Interviewer: The target is bacterial large ribosomal subunit protein bL21.

Target sequence: MYAIVESGGKQYKVQEGELFRVELLKSEEGSTLDISDVLAVVDGDNFKFGTPRVEGAKVVCSVLKHDKAKKILVFKYKPKKNYRRKQGHRQPYTLLKVEKIEA

Starting binder: SLYEEMMRVVEIAENAEKGLKRDYGEYVRKFKNFVLEVLKDESMSDEEKREYILRQALALLIGFEILKELEEEEENQ

Designer: Every structure and binding outcome here is a computer prediction, not a measurement.

Interviewer: The first candidate is F34->E/R55->K. On the target, binder F34 touches T51, while R55 lies against L39 and forms a salt bridge with E6. What happens?

Designer: Predicted affinity falls sharply, and the binder has no reliable placement. Losing the ring or shortening the positive side chain could each be responsible.

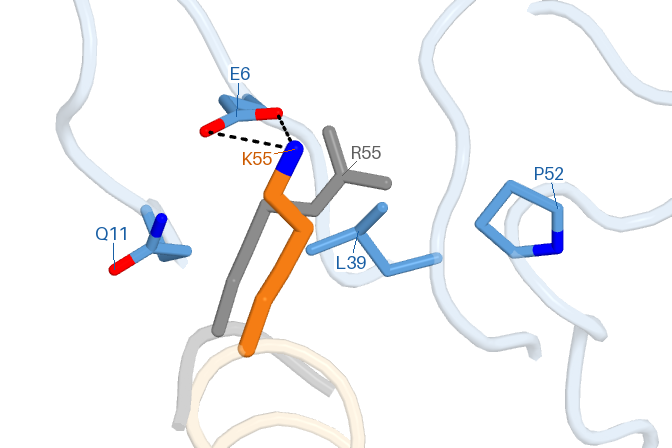
R55->K near target E6, Q11 and L39, with the old side chain gray, the new one orange and target residues blue. Here and below, any dashes link polar atoms that lie close in one sampled model; the text goes by what most predictions agree on, which may be fewer bonds.

Interviewer: What about Q56->R? The glutamine hydrogen-bonds to the backbone of target G50 and P52 and rests against that proline.

Designer: The predicted effect is strongly negative, leaving the binding position uncertain. Arginine may be too long to reproduce those bonds.

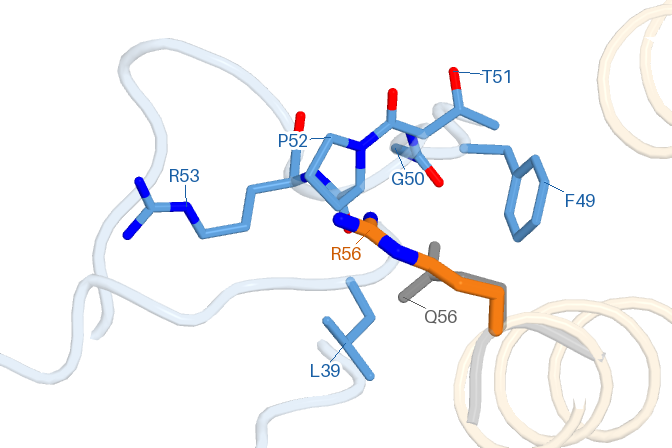
Q56->R overlaid on the earlier pose, near target G50, T51 and P52.

Interviewer: F31->I changes a helix 2 residue that leans on target F49.

Designer: Computed binding goes down steeply. Isoleucine still reaches F49, but probably covers it less well than a flat ring.

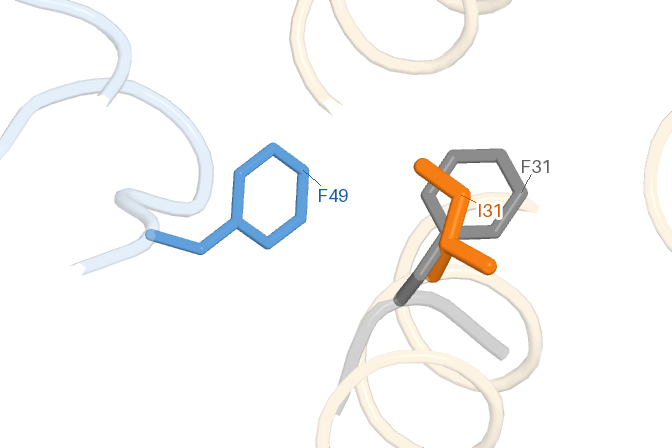
F31->I beside target F49.

Interviewer: And Q56->M/A59->W? Q56 bonds to the target's loop backbone, and A59 sits against target L39.

Designer: The pair is predicted to be very damaging, with no dependable docking. Methionine cannot keep those bonds and tryptophan may crowd the site, but their effects are not separated.

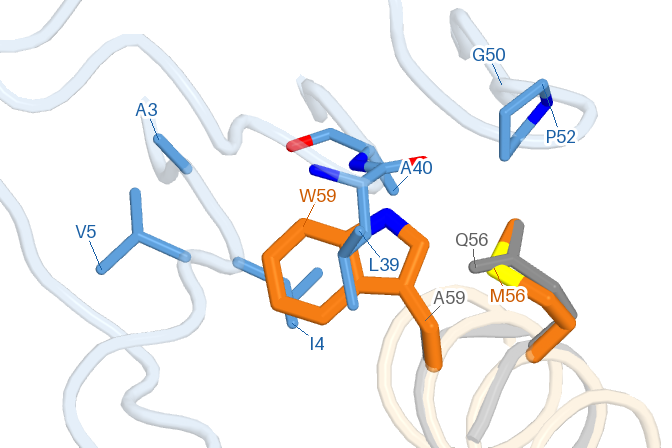
Q56->M/A59->W overlaid on the earlier pose, near target L39, G50 and P52.

Interviewer: I66->G removes a helix 3 side chain touching target Y2, K13 and V42.

Designer: That is computed to be highly unfavorable, and no clear binding arrangement emerges. Glycine likely leaves a hollow and loosens the helix.

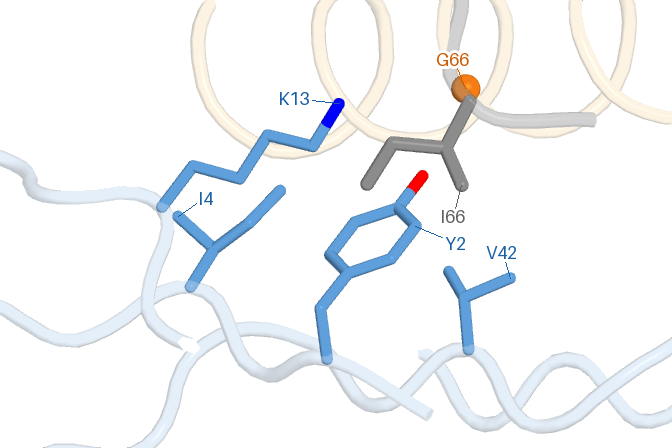
I66->G with target Y2, K13 and V42.

Interviewer: How does F31->Q fare in place of the ring against target F49?

Designer: Predicted affinity falls a long way, and the binder's location becomes doubtful. A polar amide seems a poor partner for that aromatic surface.

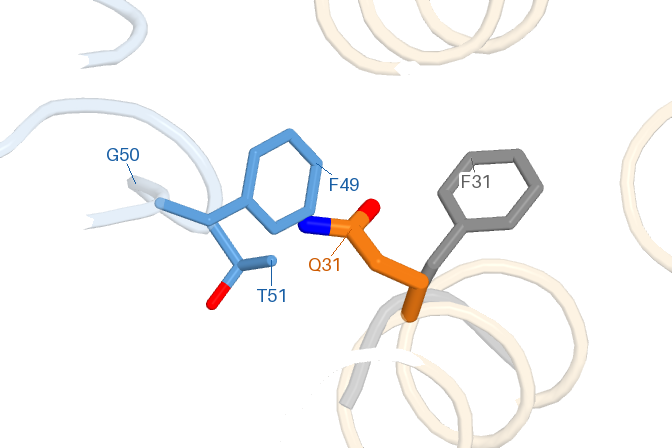
F31->Q overlaid on the earlier pose, near target F49.

Interviewer: Next is F64->W/I66->V. F64 meets target F47, and I66 meets target Y2, K13 and V42.

Designer: Computed binding goes far down, without a trustworthy pose. The bulkier ring might not fit, though this pair alone cannot clear the valine.

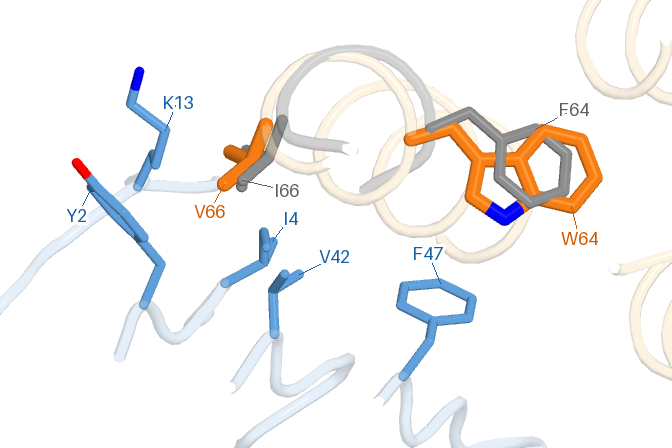
F64->W/I66->V with target Y2, K13, V42 and F47.

Interviewer: Consider L60->Q/L70->F. L60 contacts target F47 and F49, while L70 lies by target G44 and D45.

Designer: The predicted effect is heavily negative, and the complex is poorly defined. Glutamine may disrupt the oily patch, or phenylalanine may suit the acidic loop badly.

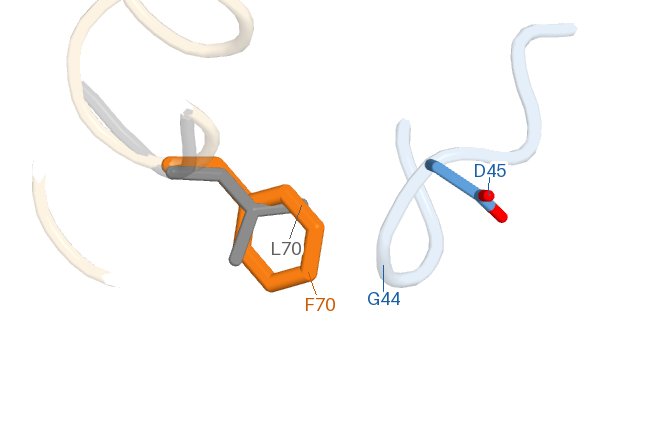
L70->F overlaid on the earlier pose, near target G44 and D45.

Interviewer: What of Y27->M/L67->M? Y27 touches target F47 and hydrogen-bonds to its backbone. L67 touches target V42, D45 and F47.

Designer: Together they are predicted to be severely damaging. M27 touches F47 and F49 without the bond, M67 loses F47, and binder Y24 loses its bond to the D45 backbone. Flexible methionines may hold this region less firmly.

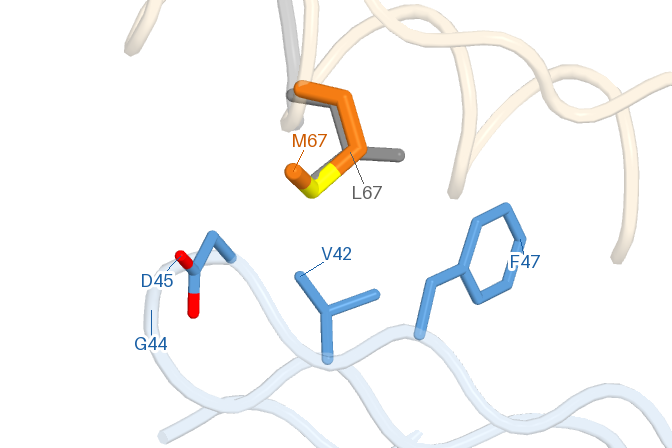
L67->M with target V42, D45 and F47.

Interviewer: L58->R/F64->H replaces the leucine against target Q11 and the ring against target F47.

Designer: Predicted affinity falls markedly. R58 only grazes Q11, and H64 makes no lasting contact. Binder R55 gains a salt bridge to target D37, but binder R22 and Y24 lose contacts around D45 and F47. Histidine may be too polar here, although arginine could contribute.

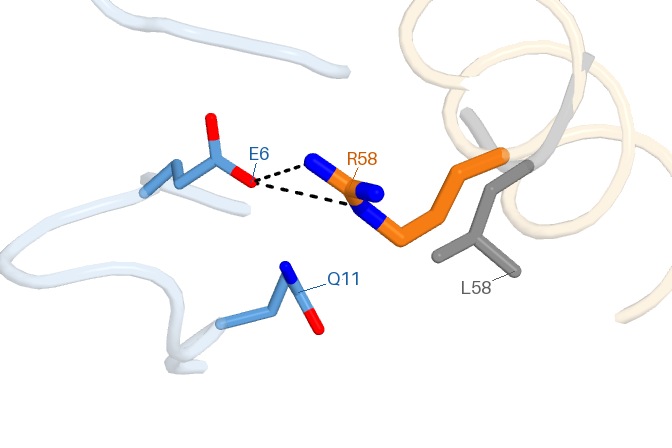
L58->R near target E6 and Q11, with the old binder overlaid on the new pose.

Interviewer: Now L70->K, for the leucine beside target G44 and D45.

Designer: Predicted affinity rises, making this the best design so far. K70 rests on G44, and binder E74 now lies near the similarly charged D45. A positive side chain plausibly suits these acidic surroundings.

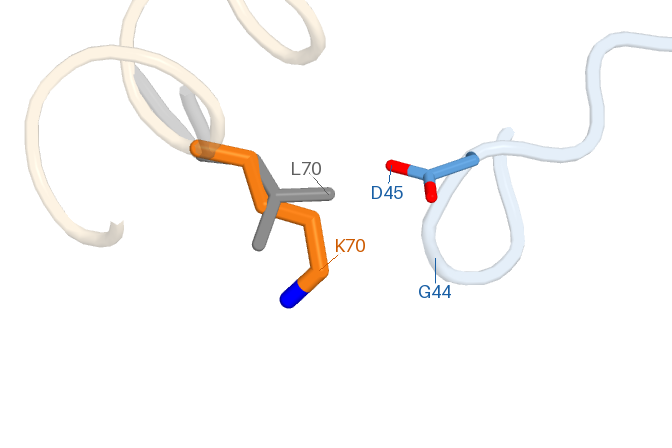
L70->K beside target G44 and D45.

Interviewer: With K70 kept, what does Y27->T/I62->T do? Y27 touches target F47 and bonds to its backbone, while I62 touches target I4 and K13.

Designer: The pair is predicted to be advantageous, and both edits join the best design so far. T27 loses the bond but contacts F47 and F49, T62 keeps its partners, and binder R55 gains a backbone hydrogen bond to target Q11. Smaller side chains may let the helices settle better, though neither edit can be credited alone.

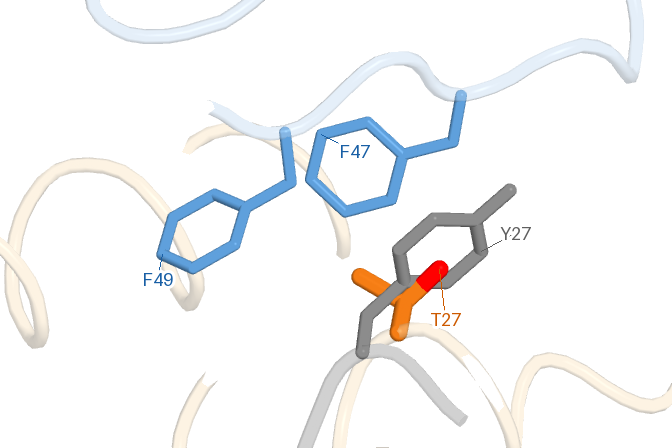
Y27->T with target F47 and F49.

Interviewer: R22->Y changes a binder loop residue that lies against target D45 and forms a salt bridge with it.

Designer: Against the best design so far, computed binding goes down sharply. Tyrosine touches D45, but the salt bridge is gone. The binder shifts, separating its R55 from target L39 and its T62 from target K13. The charge pair probably anchors the orientation.

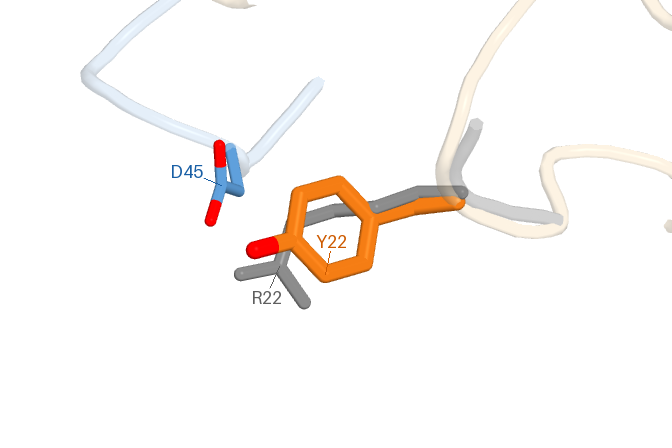
R22->Y beside target D45.

Interviewer: And A57->G/L58->T? A57 has no consistent target contact, and L58 touches target Q11.

Designer: They are predicted to be tolerated, with no real gain, so neither is kept. G57 stays off the target and T58 still meets Q11, while binder K30 loses its bond to the F49 backbone. Leucine appears dispensable here.

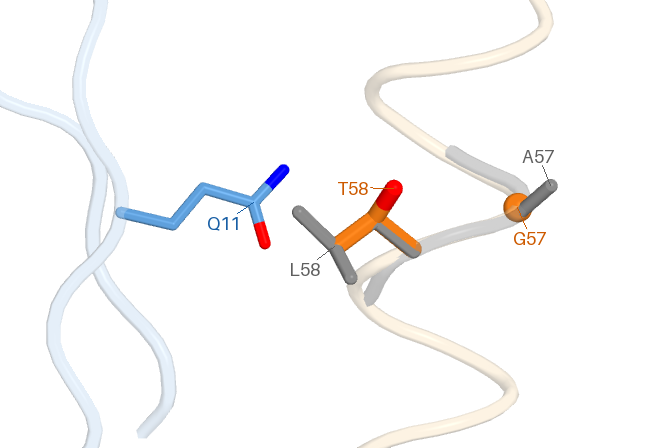
A57->G/L58->T near target Q11.

Interviewer: F31->L/Q56->V alters the ring on target F49 and the glutamine bonded to the backbone of target G50 and P52.

Designer: This is computed to be unfavorable, though not drastically. L31, V56 and binder K30 all lie against F49, and V56 also touches P52. The extra packing apparently cannot make up for losing the ring and the hydrogen bonds.

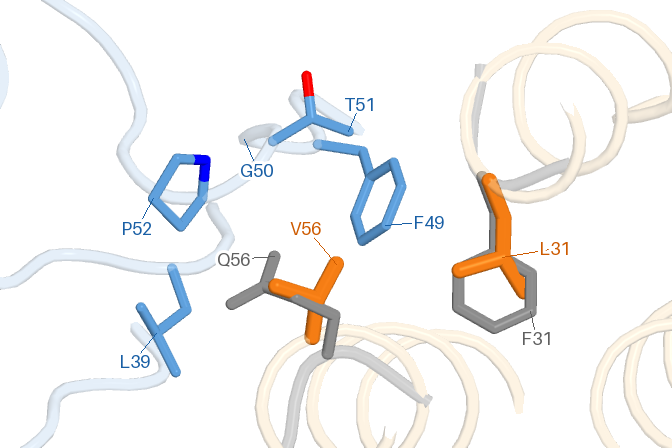
F31->L/Q56->V with target F49, G50 and P52.

Interviewer: What about I66->V alone, at the contact with target Y2, K13 and V42?

Designer: Predicted affinity is essentially unchanged, so isoleucine stays. Valine keeps those partners, and binder E74 is no longer close to target D45. This points toward tryptophan as the trouble in F64->W/I66->V, although that candidate had a different background.

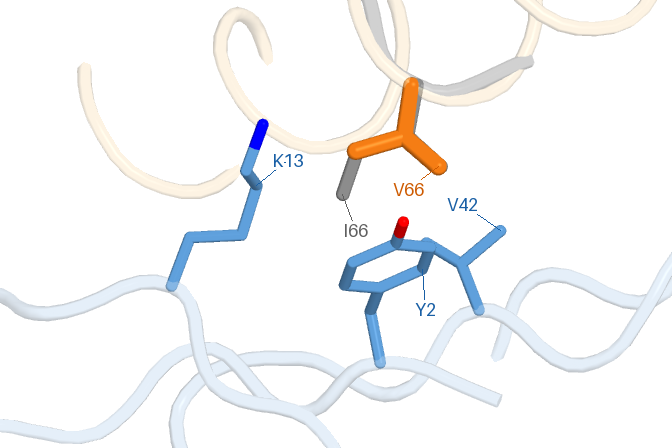
I66->V with target Y2, K13 and V42.

Interviewer: F64->L replaces the ring that meets target F47.

Designer: The predicted effect is neutral, and the edit is not carried forward. Leucine still contacts F47, suggesting that a moderately sized nonpolar side chain suffices.

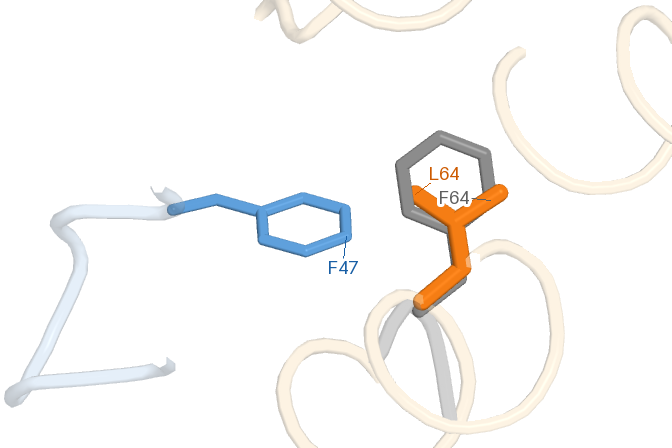
F64->L beside target F47.

Interviewer: Which design is best overall?

Designer: The one carrying Y27->T/I62->T/L70->K, with predicted binding far above the start. Its interface is confidently modelled, and there binder K70 also forms a salt bridge with target D45.

Final sequence: SLYEEMMRVVEIAENAEKGLKRDYGETVRKFKNFVLEVLKDESMSDEEKREYILRQALALLTGFEILKEKEEEEENQ

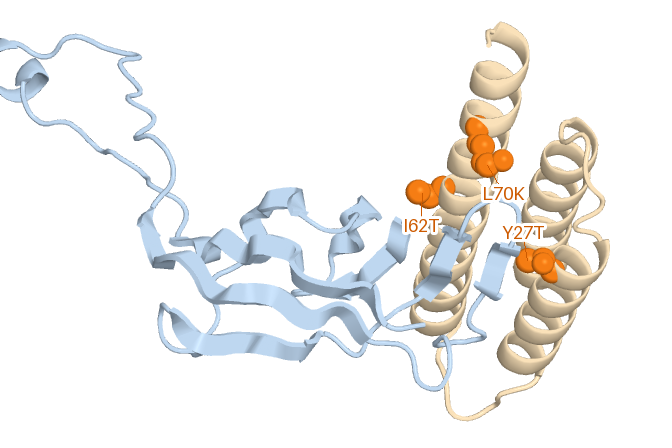
The whole final complex, with the target pale blue, the binder pale orange and the changed side chains as orange spheres.

Interviewer: What does this target want from a binder?

Designer: The predictions favor nonpolar cover over target F47 and F49, from binder F31, L60, L67 and phenylalanine or leucine at 64. Position 66 wants isoleucine or valine against target Y2, K13 and V42. Around target D45 they favor positive charge, from binder R22 and K70. They also support keeping binder Q56 for its backbone bonds and, less certainly, R55 opposite target E6. Threonines at 27 and 62 are favored as a pair.

They argue against replacing F31, removing the charge at 22, or putting glycine at 66 or arginine at 56. Tryptophan at 59 or 64 and polar residues at 60 or 64 also look risky, though that evidence comes only from paired edits.